# Fitting a nanobody to the acidic face of an Actinokineospora carrier domain

This site on a carrier domain-containing protein from Actinokineospora poses a mixed chemical problem. Exposed leucine and methionine side chains lie among aspartates and glutamates, so a binder has to cover a greasy patch while accommodating the negative charge around it. All structures and outcomes here came from a structure prediction model, and real binding may differ.

Target sequence: MSFDEWKPVLVSIGLSEDEVTPEATREEAGLDSLALMELSLVLRQRFGVVVTDEEMHEATTVAEVVELVDARRAG

Starting nanobody (VHH): QVKLEESGGGLVQAGGSLRLSCAASERISSRYGMAWFRQAPGAEREFVAVISMSRGRTYYADSVKGRFTISRDNAKVTVYLQMNNLKREDTAVYFCAVMNLFKGPLTVENVDYWGQGTQVTVSS

Here is the predicted structure of the unmutated complex.
């Protein structure tokens, strides 16, 4: 899936659509520990993707989080 | 330096309720959460609940879900823990905490500031 296809998933967990861009840092987009925990649950439930919040904490940008998630979905 | 002051602890019968408060000495910025941890006698300090200062998102330990509610005031200076349907296993010292939500998991190692604690004792 592309970034544009992942973006609605990020918005669905409460992130602001205007702040969710590939270049944004996790902090700029509001992708904190709590958001990452919710994202992890949503990924497992809706997409069957297993990525821990700890793994996502290592990403600096939203693009990096999406790349990690999409790699786990595809692979 | 942020100073945290807890209040509201005490003795309560099982099935009862208590409301804890924690006042911060200054406004807590949006990158942080205010949290409650607890420590029972002979046990390690464990996470209870957290609320983000940015958007008010909450998260609870499984052992307290549906019974405890964390909330904050609009000034982001005071956080509350409403504890309902209390059980004997909830007996502990409850600590207010401030933690950077972008550093890592919700563990004691990632807490930046601790309060002194308030005792909650649940009797049968």
């Amino acid at each position: 899936m592309s970034f544009d296809e992942w973006k609605p998933v990020l918005v669905s967990i409460g992130l602001s659509e205007d702040e969710v861009t590939p270049e944004a840092t996790r902090e700029e987009a509001g992708l904190d520990s709590l958001a990452l925990m919710e994202l992890s649950l949503v990924l497992r439930q809706r997409f069957g993707v297993v990525v821990t919040d700890e793994e996502m904490h290592e990403a600096t940008t939203v693009a990096e989080v999406v790349e990690l998630v999409d790699a786990r979905r595809a692979g | 330096q942020v100073k945290l002051e807890e209040s509201g602890g005490g003795l309560v019968q099982a099935g009862g309720s208590l409301r804890l408060s924690c006042a911060a000495s200054e406004r807590i910025s949006s990158r942080y959460g205010m949290a409650w941890f607890r420590q029972a006698p002979g046990a390690e300090r464990e996470f209870v609940a957290v609320i983000s200062m940015s958007r008010g998102r909450t998260y609870y330990a499984d052992s307290v879900k549906g019974r405890f509610t964390i909330s904050r005031d609009n000034a982001k200076v005071t956080v509350y823990l409403q504890m309902n349907n209390l059980k004997r296993e909830d007996t502990a010292v409850y600590f207010c905490a401030v933690m950077n939500l972008f550093k890592g998991p919700l563990t004691v190692e990632n807490v930046d500031y601790w309060g002194q604690g308030t005792q909650v004792t649940v009797s049968s």

Numbering runs sequentially along each chain rather than following an antibody scheme. Each variant carried one substitution in the nanobody and was compared with the best design so far.

## The CDR3 turn and the CDR2 face

Gly104Gln, in CDR3, gave a predicted loss. The glycine backbone had hydrogen-bonded to the target's Ser33, whereas glutamine rested against the target's His57 without that bond. The new contact apparently did not make up for the old one, and the starting design stayed.

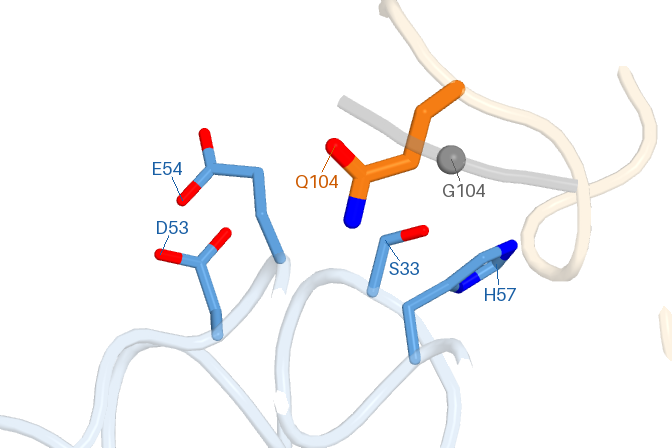
Gly104Gln near the target's Ser33 and His57, with the old side chain in gray, the new one in orange and target residues in blue. Throughout, dashed lines are the polar contacts of just the one model drawn; only those that persist from model to model count as bonds in the text.

Ser52Thr, in CDR2, brought a predicted gain. Serine had only grazed the target's Asp32 and Leu34, while threonine, with its extra methyl group, sat against Leu34. The binder's Pro105 also met the target's Glu54 and His57, and its Leu106 reached Ser33, although its Arg57 lost a hydrogen bond to the backbone of the target's Ile13. Better cover of the exposed leucine plausibly helped seat the binder. Thr52 was carried forward.

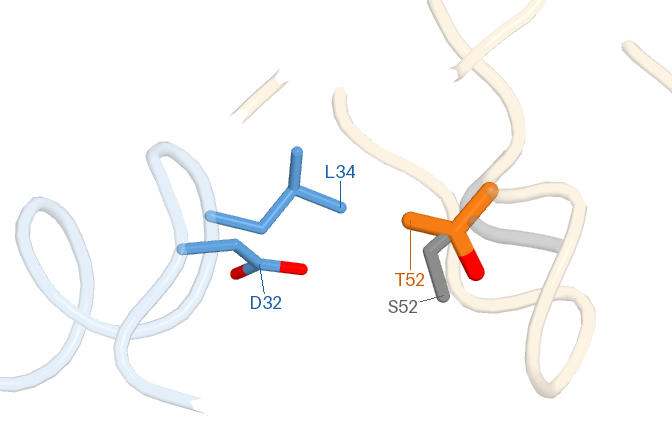
Ser52Thr beside the target's Asp32 and Leu34.

Pro105Asp in CDR3 led to a predicted loss. Proline had lain against the target's Glu54 and His57; aspartate gave up those contacts and put a negative charge near Glu54. The binder's Leu106 also shifted from Ser33 to Leu34. Removing the rigid ring may have altered the loop, with charge repulsion adding to the cost.

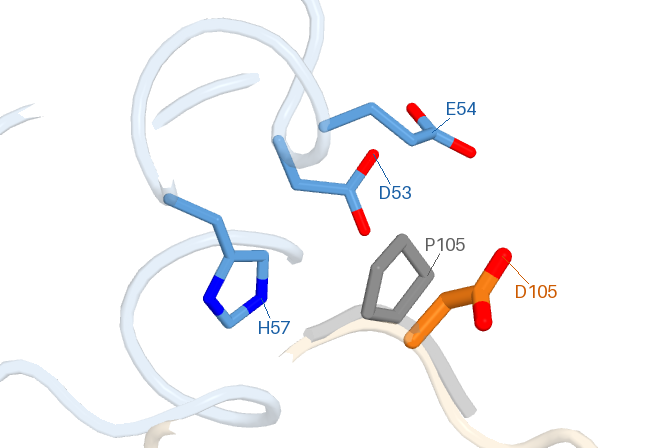
Pro105Asp with the target's Asp53, Glu54 and His57.

For Gly104Asp, the predicted loss was large. In the best design so far, the glycine backbone hydrogen-bonded to both Ser33 and His57 of the target. With aspartate, the model could not place the binder reliably, so there were no new contacts to interpret.

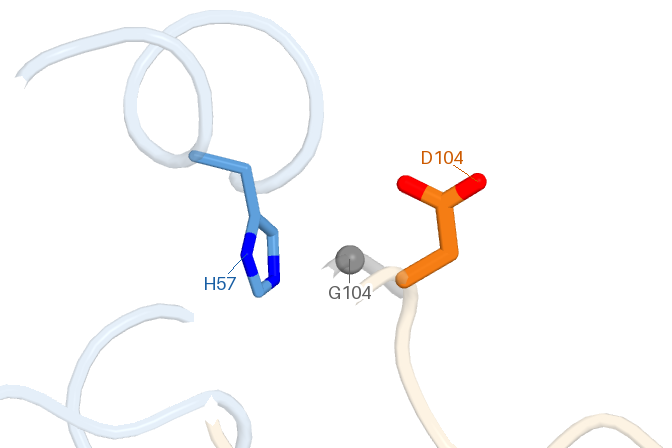
Gly104Asp and the target's His57.

## CDR1 and the length of CDR3

Arg31Phe, in CDR1, produced a large predicted loss. Arginine had formed a salt bridge with the target's Glu27, but phenylalanine found no lasting partner, and the binder's Pro105 lost touch with His57. An uncharged ring cannot pair with a carboxylate, which suggests that the salt bridge was an important anchor.

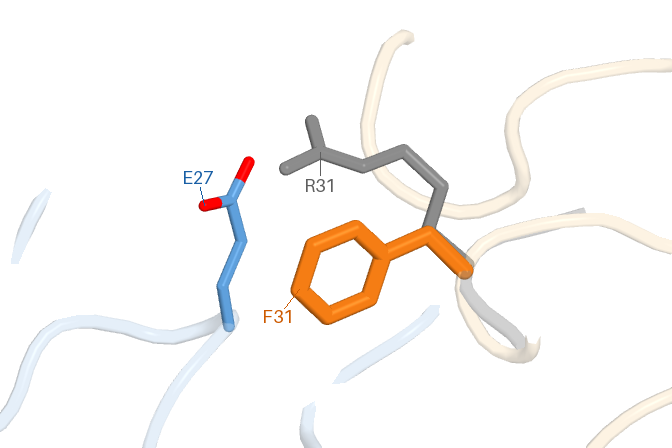
Arg31Phe next to the target's Glu27.

Gly104Glu came out as a large predicted loss. Glutamate merely brushed the target's Ser33 and His57, where glycine had made backbone hydrogen bonds. The binder's Leu106 picked up Leu34, but Thr52 left Leu34, Tyr59 left Met37, and Phe102 lost its backbone bond to the target's Arg26. Such scattered changes suggest that a side chain here disturbed the seating of the whole binder.

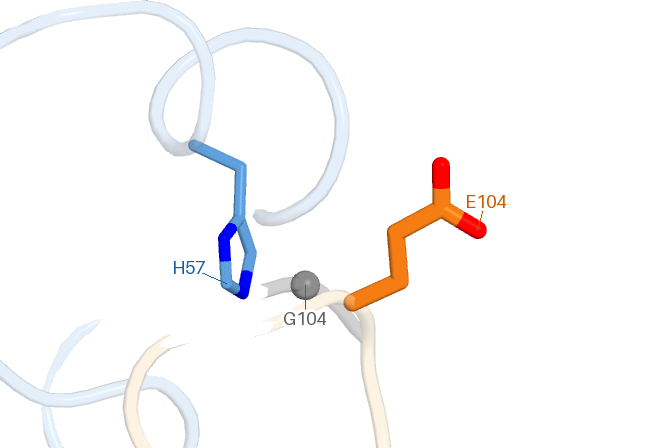
Gly104Glu alongside the target's His57.

A large predicted loss followed Phe102Leu in CDR3. Phenylalanine had nestled against the target's Arg26 and Glu27 and the loop of Gly30, Leu31 and Asp32, while its backbone bonded to Arg26. The leucine variant yielded no trustworthy arrangement of the complex. Hydrophobicity alone was apparently insufficient, perhaps because this surface suits a flat ring of a particular size.

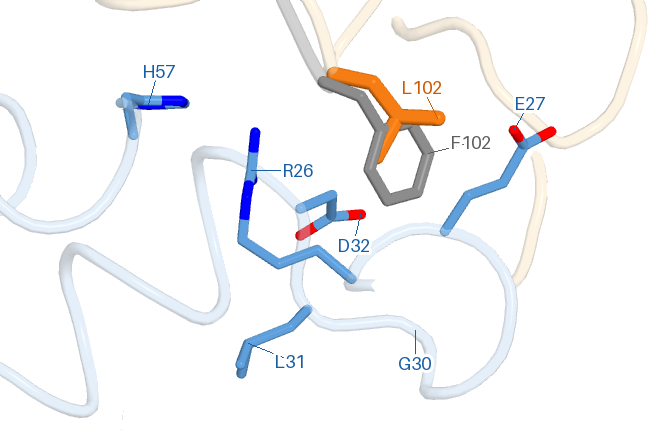
Phe102Leu among the target's Arg26, Glu27, Gly30, Leu31 and Asp32.

Pro105Lys registered a predicted loss. Lysine kept contact with the target's Glu54 and added a salt bridge to it, but gave up proline's contact with His57. The binder's Gly104 lost its bond to His57, and Leu106 again moved from Ser33 to Leu34. Since both charges fared worse than proline, the ring's shape and its restraint on the backbone probably mattered more than charge.

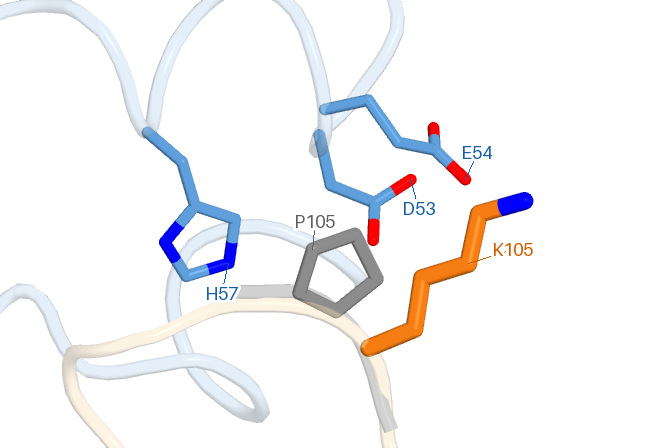
Pro105Lys facing the target's Asp53, Glu54 and His57.

With Phe102Trp, the model predicted a large loss. Tryptophan touched the same target residues as phenylalanine, but the backbone hydrogen bond to Arg26 disappeared, and the binder's Val50 came off Leu34. The bigger ring may have fitted only by displacing the backbone.

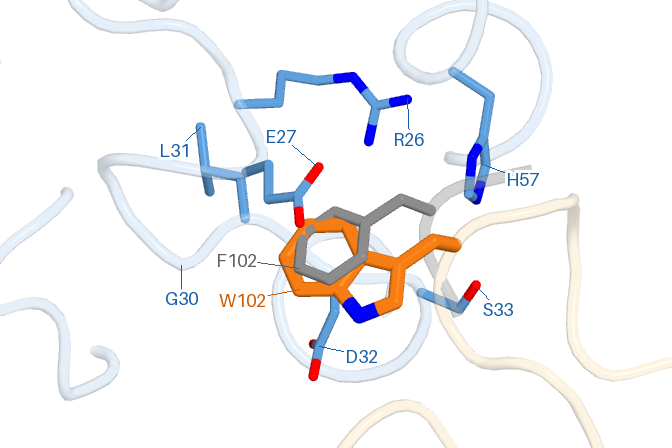
Phe102Trp with the target's Arg26, Glu27 and Gly30 through Ser33.

Leu106Met, also in CDR3, resulted in a predicted loss. Leucine had contacted the target's Ser33 and Met37, and methionine kept these while adding Leu34. The binder's Leu101 gained contact with Ser33, but Val50 lost Leu34. The contacts do not clearly explain the result, though a flexible methionine can cost more to hold in place than a branched leucine.

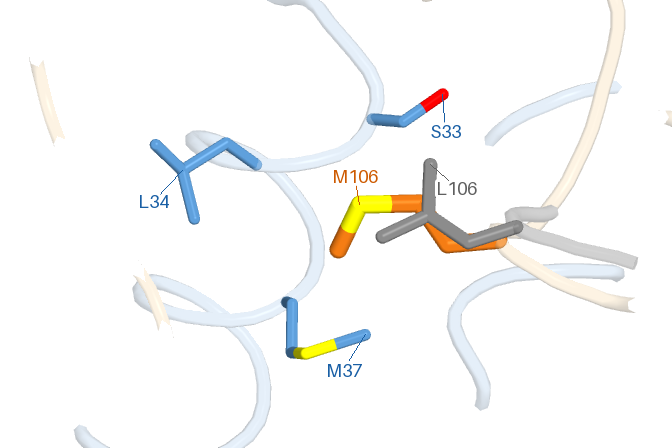
Leu106Met against the target's Ser33, Leu34 and Met37.

Gly104Ala caused a large predicted loss. In place of glycine's backbone bonds to the target's Ser33 and His57, there was no dependable model of the complex. Alanine adds only a methyl group, so charge could not be the common problem at this position. The turn probably needed a backbone conformation or close approach that glycine allows, although why glutamine cost less, in the starting design, was unclear.

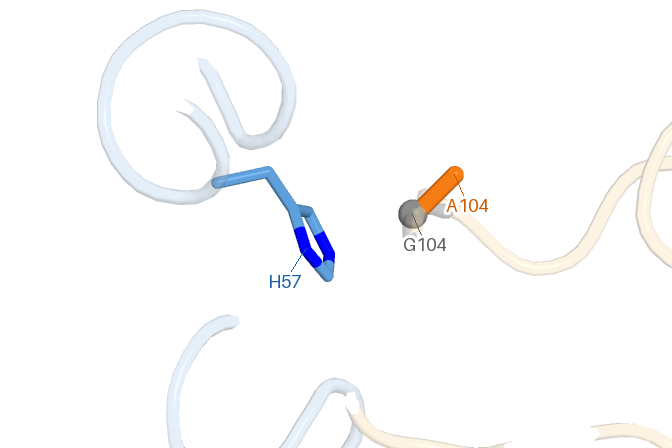
Gly104Ala near the target's His57.

Leu101Lys in CDR3 meant a large predicted loss. Leucine had leaned on the target's Asp32 while its backbone hydrogen-bonded to Ser33. Despite the nearby acid, lysine left the model unable to settle on a binding position. A compact nonpolar side chain may have been needed to support this stretch of backbone.

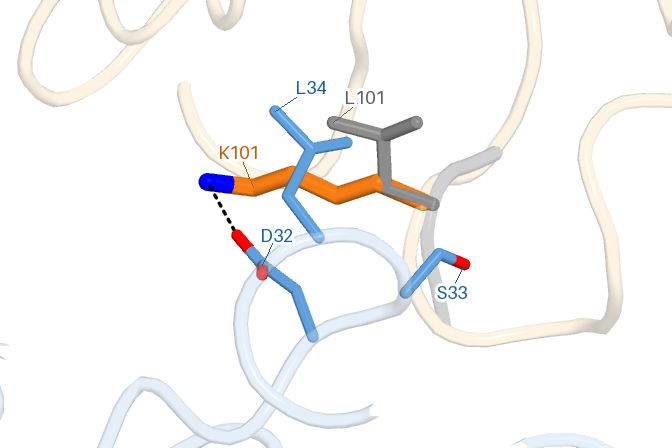
Leu101Lys by the target's Asp32, Ser33 and Leu34.

## The hydrophobic patch and its acidic rim

Tyr59Leu, in CDR2, delivered a predicted gain. Both residues contacted the target's Leu34 and Met37, and elsewhere the binder's Leu101 lost its contact with Asp32. The contacts alone do not account for the gain, but a smaller, wholly nonpolar side chain may have matched this aliphatic patch better. Leu59 joined Thr52 in the best design so far.

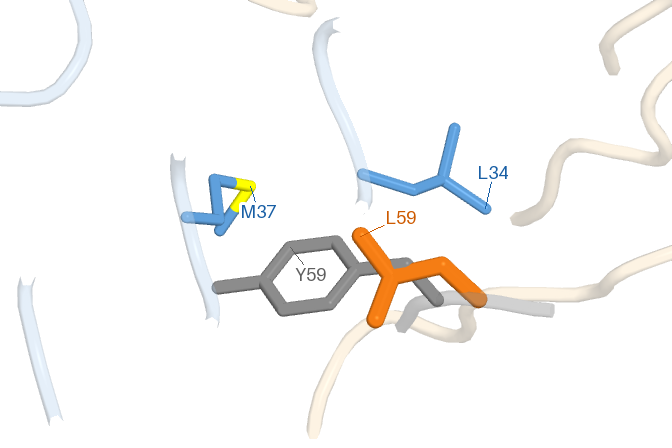
Tyr59Leu over the target's Leu34 and Met37.

For Thr107Arg in CDR3, the outcome was a predicted gain. Threonine had made no consistent contact, whereas the long, positive arginine reached the target's Glu54 and formed a salt bridge. The binder's Pro105 additionally came against Asp53. Unlike lysine at 105, this substitution paired with Glu54 while leaving the proline in place, which may be why it helped. Arg107 was kept.

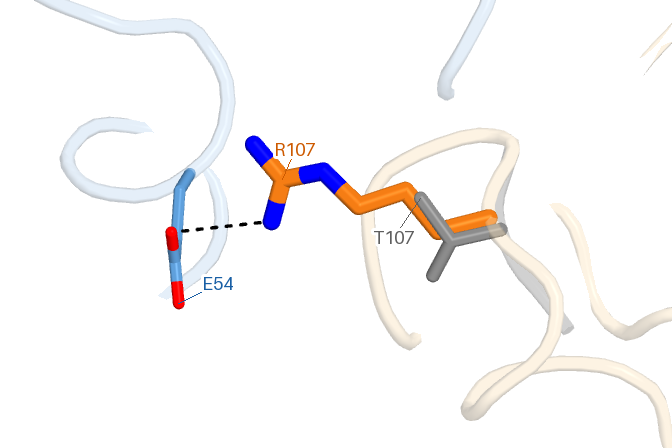
Thr107Arg and the target's Glu54.

## CDR3 along the target's loop

Phe102Trp, now tried alongside Leu59 and Arg107, showed a predicted loss. Tryptophan touched the target's Gly30 as well as Glu27, Leu31 and Asp32, but lost both the packing and the backbone bond that phenylalanine had with Arg26. The binder's Arg31 also lost its close packing with Glu27. The penalty was smaller than before, yet the same bond had gone in both settings, consistent with an oversized ring.

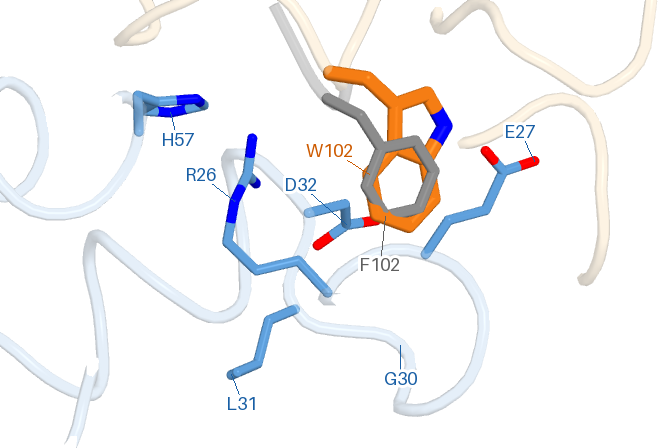
Phe102Trp beside the target's Arg26, Glu27, Gly30, Leu31 and Asp32.

Leu101Gly incurred a large predicted loss. In the best design so far, leucine lay against the target's Leu34 and bonded through its backbone to Ser33. Glycine gave no credible placement of the binder. It could in principle make the same backbone bonds, so the side chain probably helped to position them.

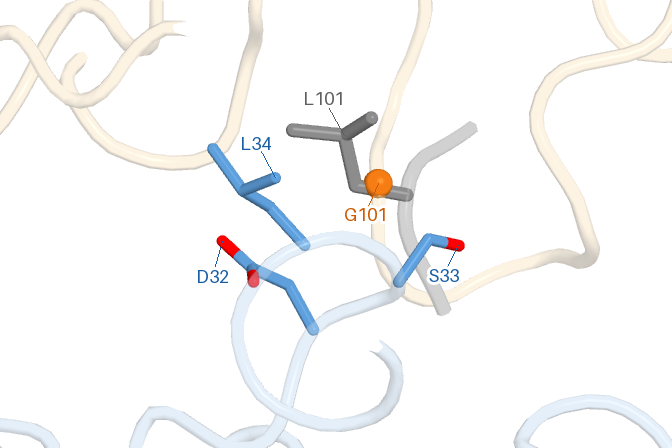
Leu101Gly with the target's Asp32, Ser33 and Leu34.

Leu101Met gave a large predicted loss. Methionine preserved the backbone bonds to the target's Ser33 but lay against Asp32 instead of Leu34. Packing was also lost between the binder's Arg31 and Glu27, Val50 and Leu34, and Pro105 and Asp53. Together with lysine and glycine, this suggested that leucine's branched shape helped organize the surrounding interface.

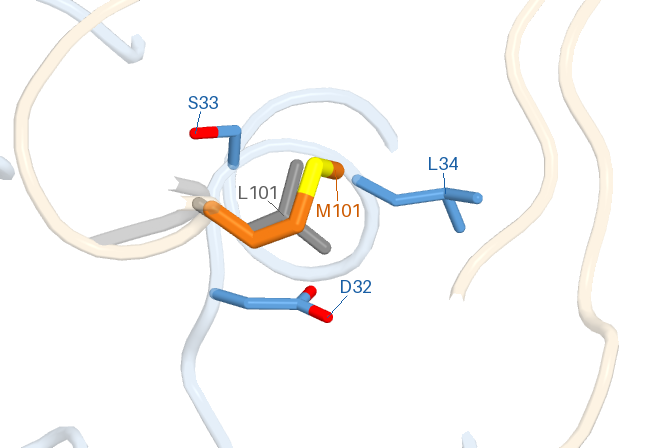
Leu101Met next to the target's Asp32, Ser33 and Leu34.

## What the target wants from a binder

The best design overall combined Ser52Thr, Tyr59Leu and Thr107Arg. It showed a large predicted gain over the start, and its interface was modelled with confidence.

Final nanobody: QVKLEESGGGLVQAGGSLRLSCAASERISSRYGMAWFRQAPGAEREFVAVITMSRGRTLYADSVKGRFTISRDNAKVTVYLQMNNLKREDTAVYFCAVMNLFKGPLRVENVDYWGQGTQVTVSS

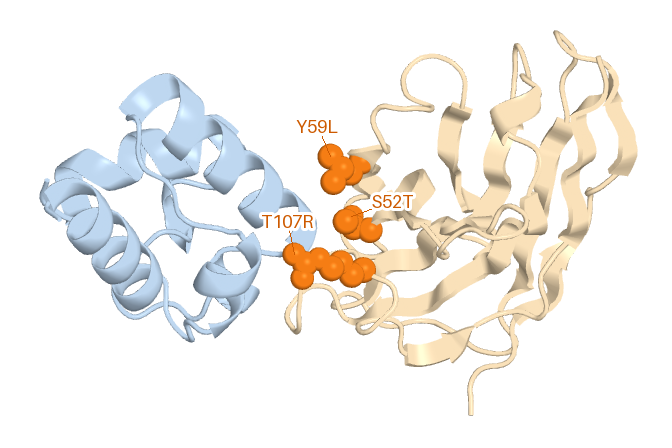
The whole final complex, with the target in pale blue, the binder in pale orange and the side chains that differ from the start as orange spheres.

The predictions favor compact, branched side chains over the target's Leu34 and Met37, supplied by the binder's Val50, Thr52, Leu59, Leu101 and Leu106. They also favor a precisely shaped CDR3: leucine at 101 and glycine at 104 with backbone bonds to Ser33, phenylalanine at 102 against Arg26 and the adjoining loop, and proline at 105 against Asp53, Glu54 and His57.

Around that core, the predictions favor arginines that reach the target's acids, with the binder's Arg31 pairing with Glu27 and Arg107 with Glu54. Its Arg55 and Arg57 paired with Glu19 and Asp32 in the final model, though these two positions and Val50 were never varied.

The changes to avoid, on these predictions, are adding a side chain at 104, swapping the ring at 102 for leucine or tryptophan, replacing the leucines at 101 and 106, and removing the charge at 31. Even on this acidic surface, lysine at 101 or 105 fared worse, so added positive charge appears most useful where it leaves the loop's shape and packing intact.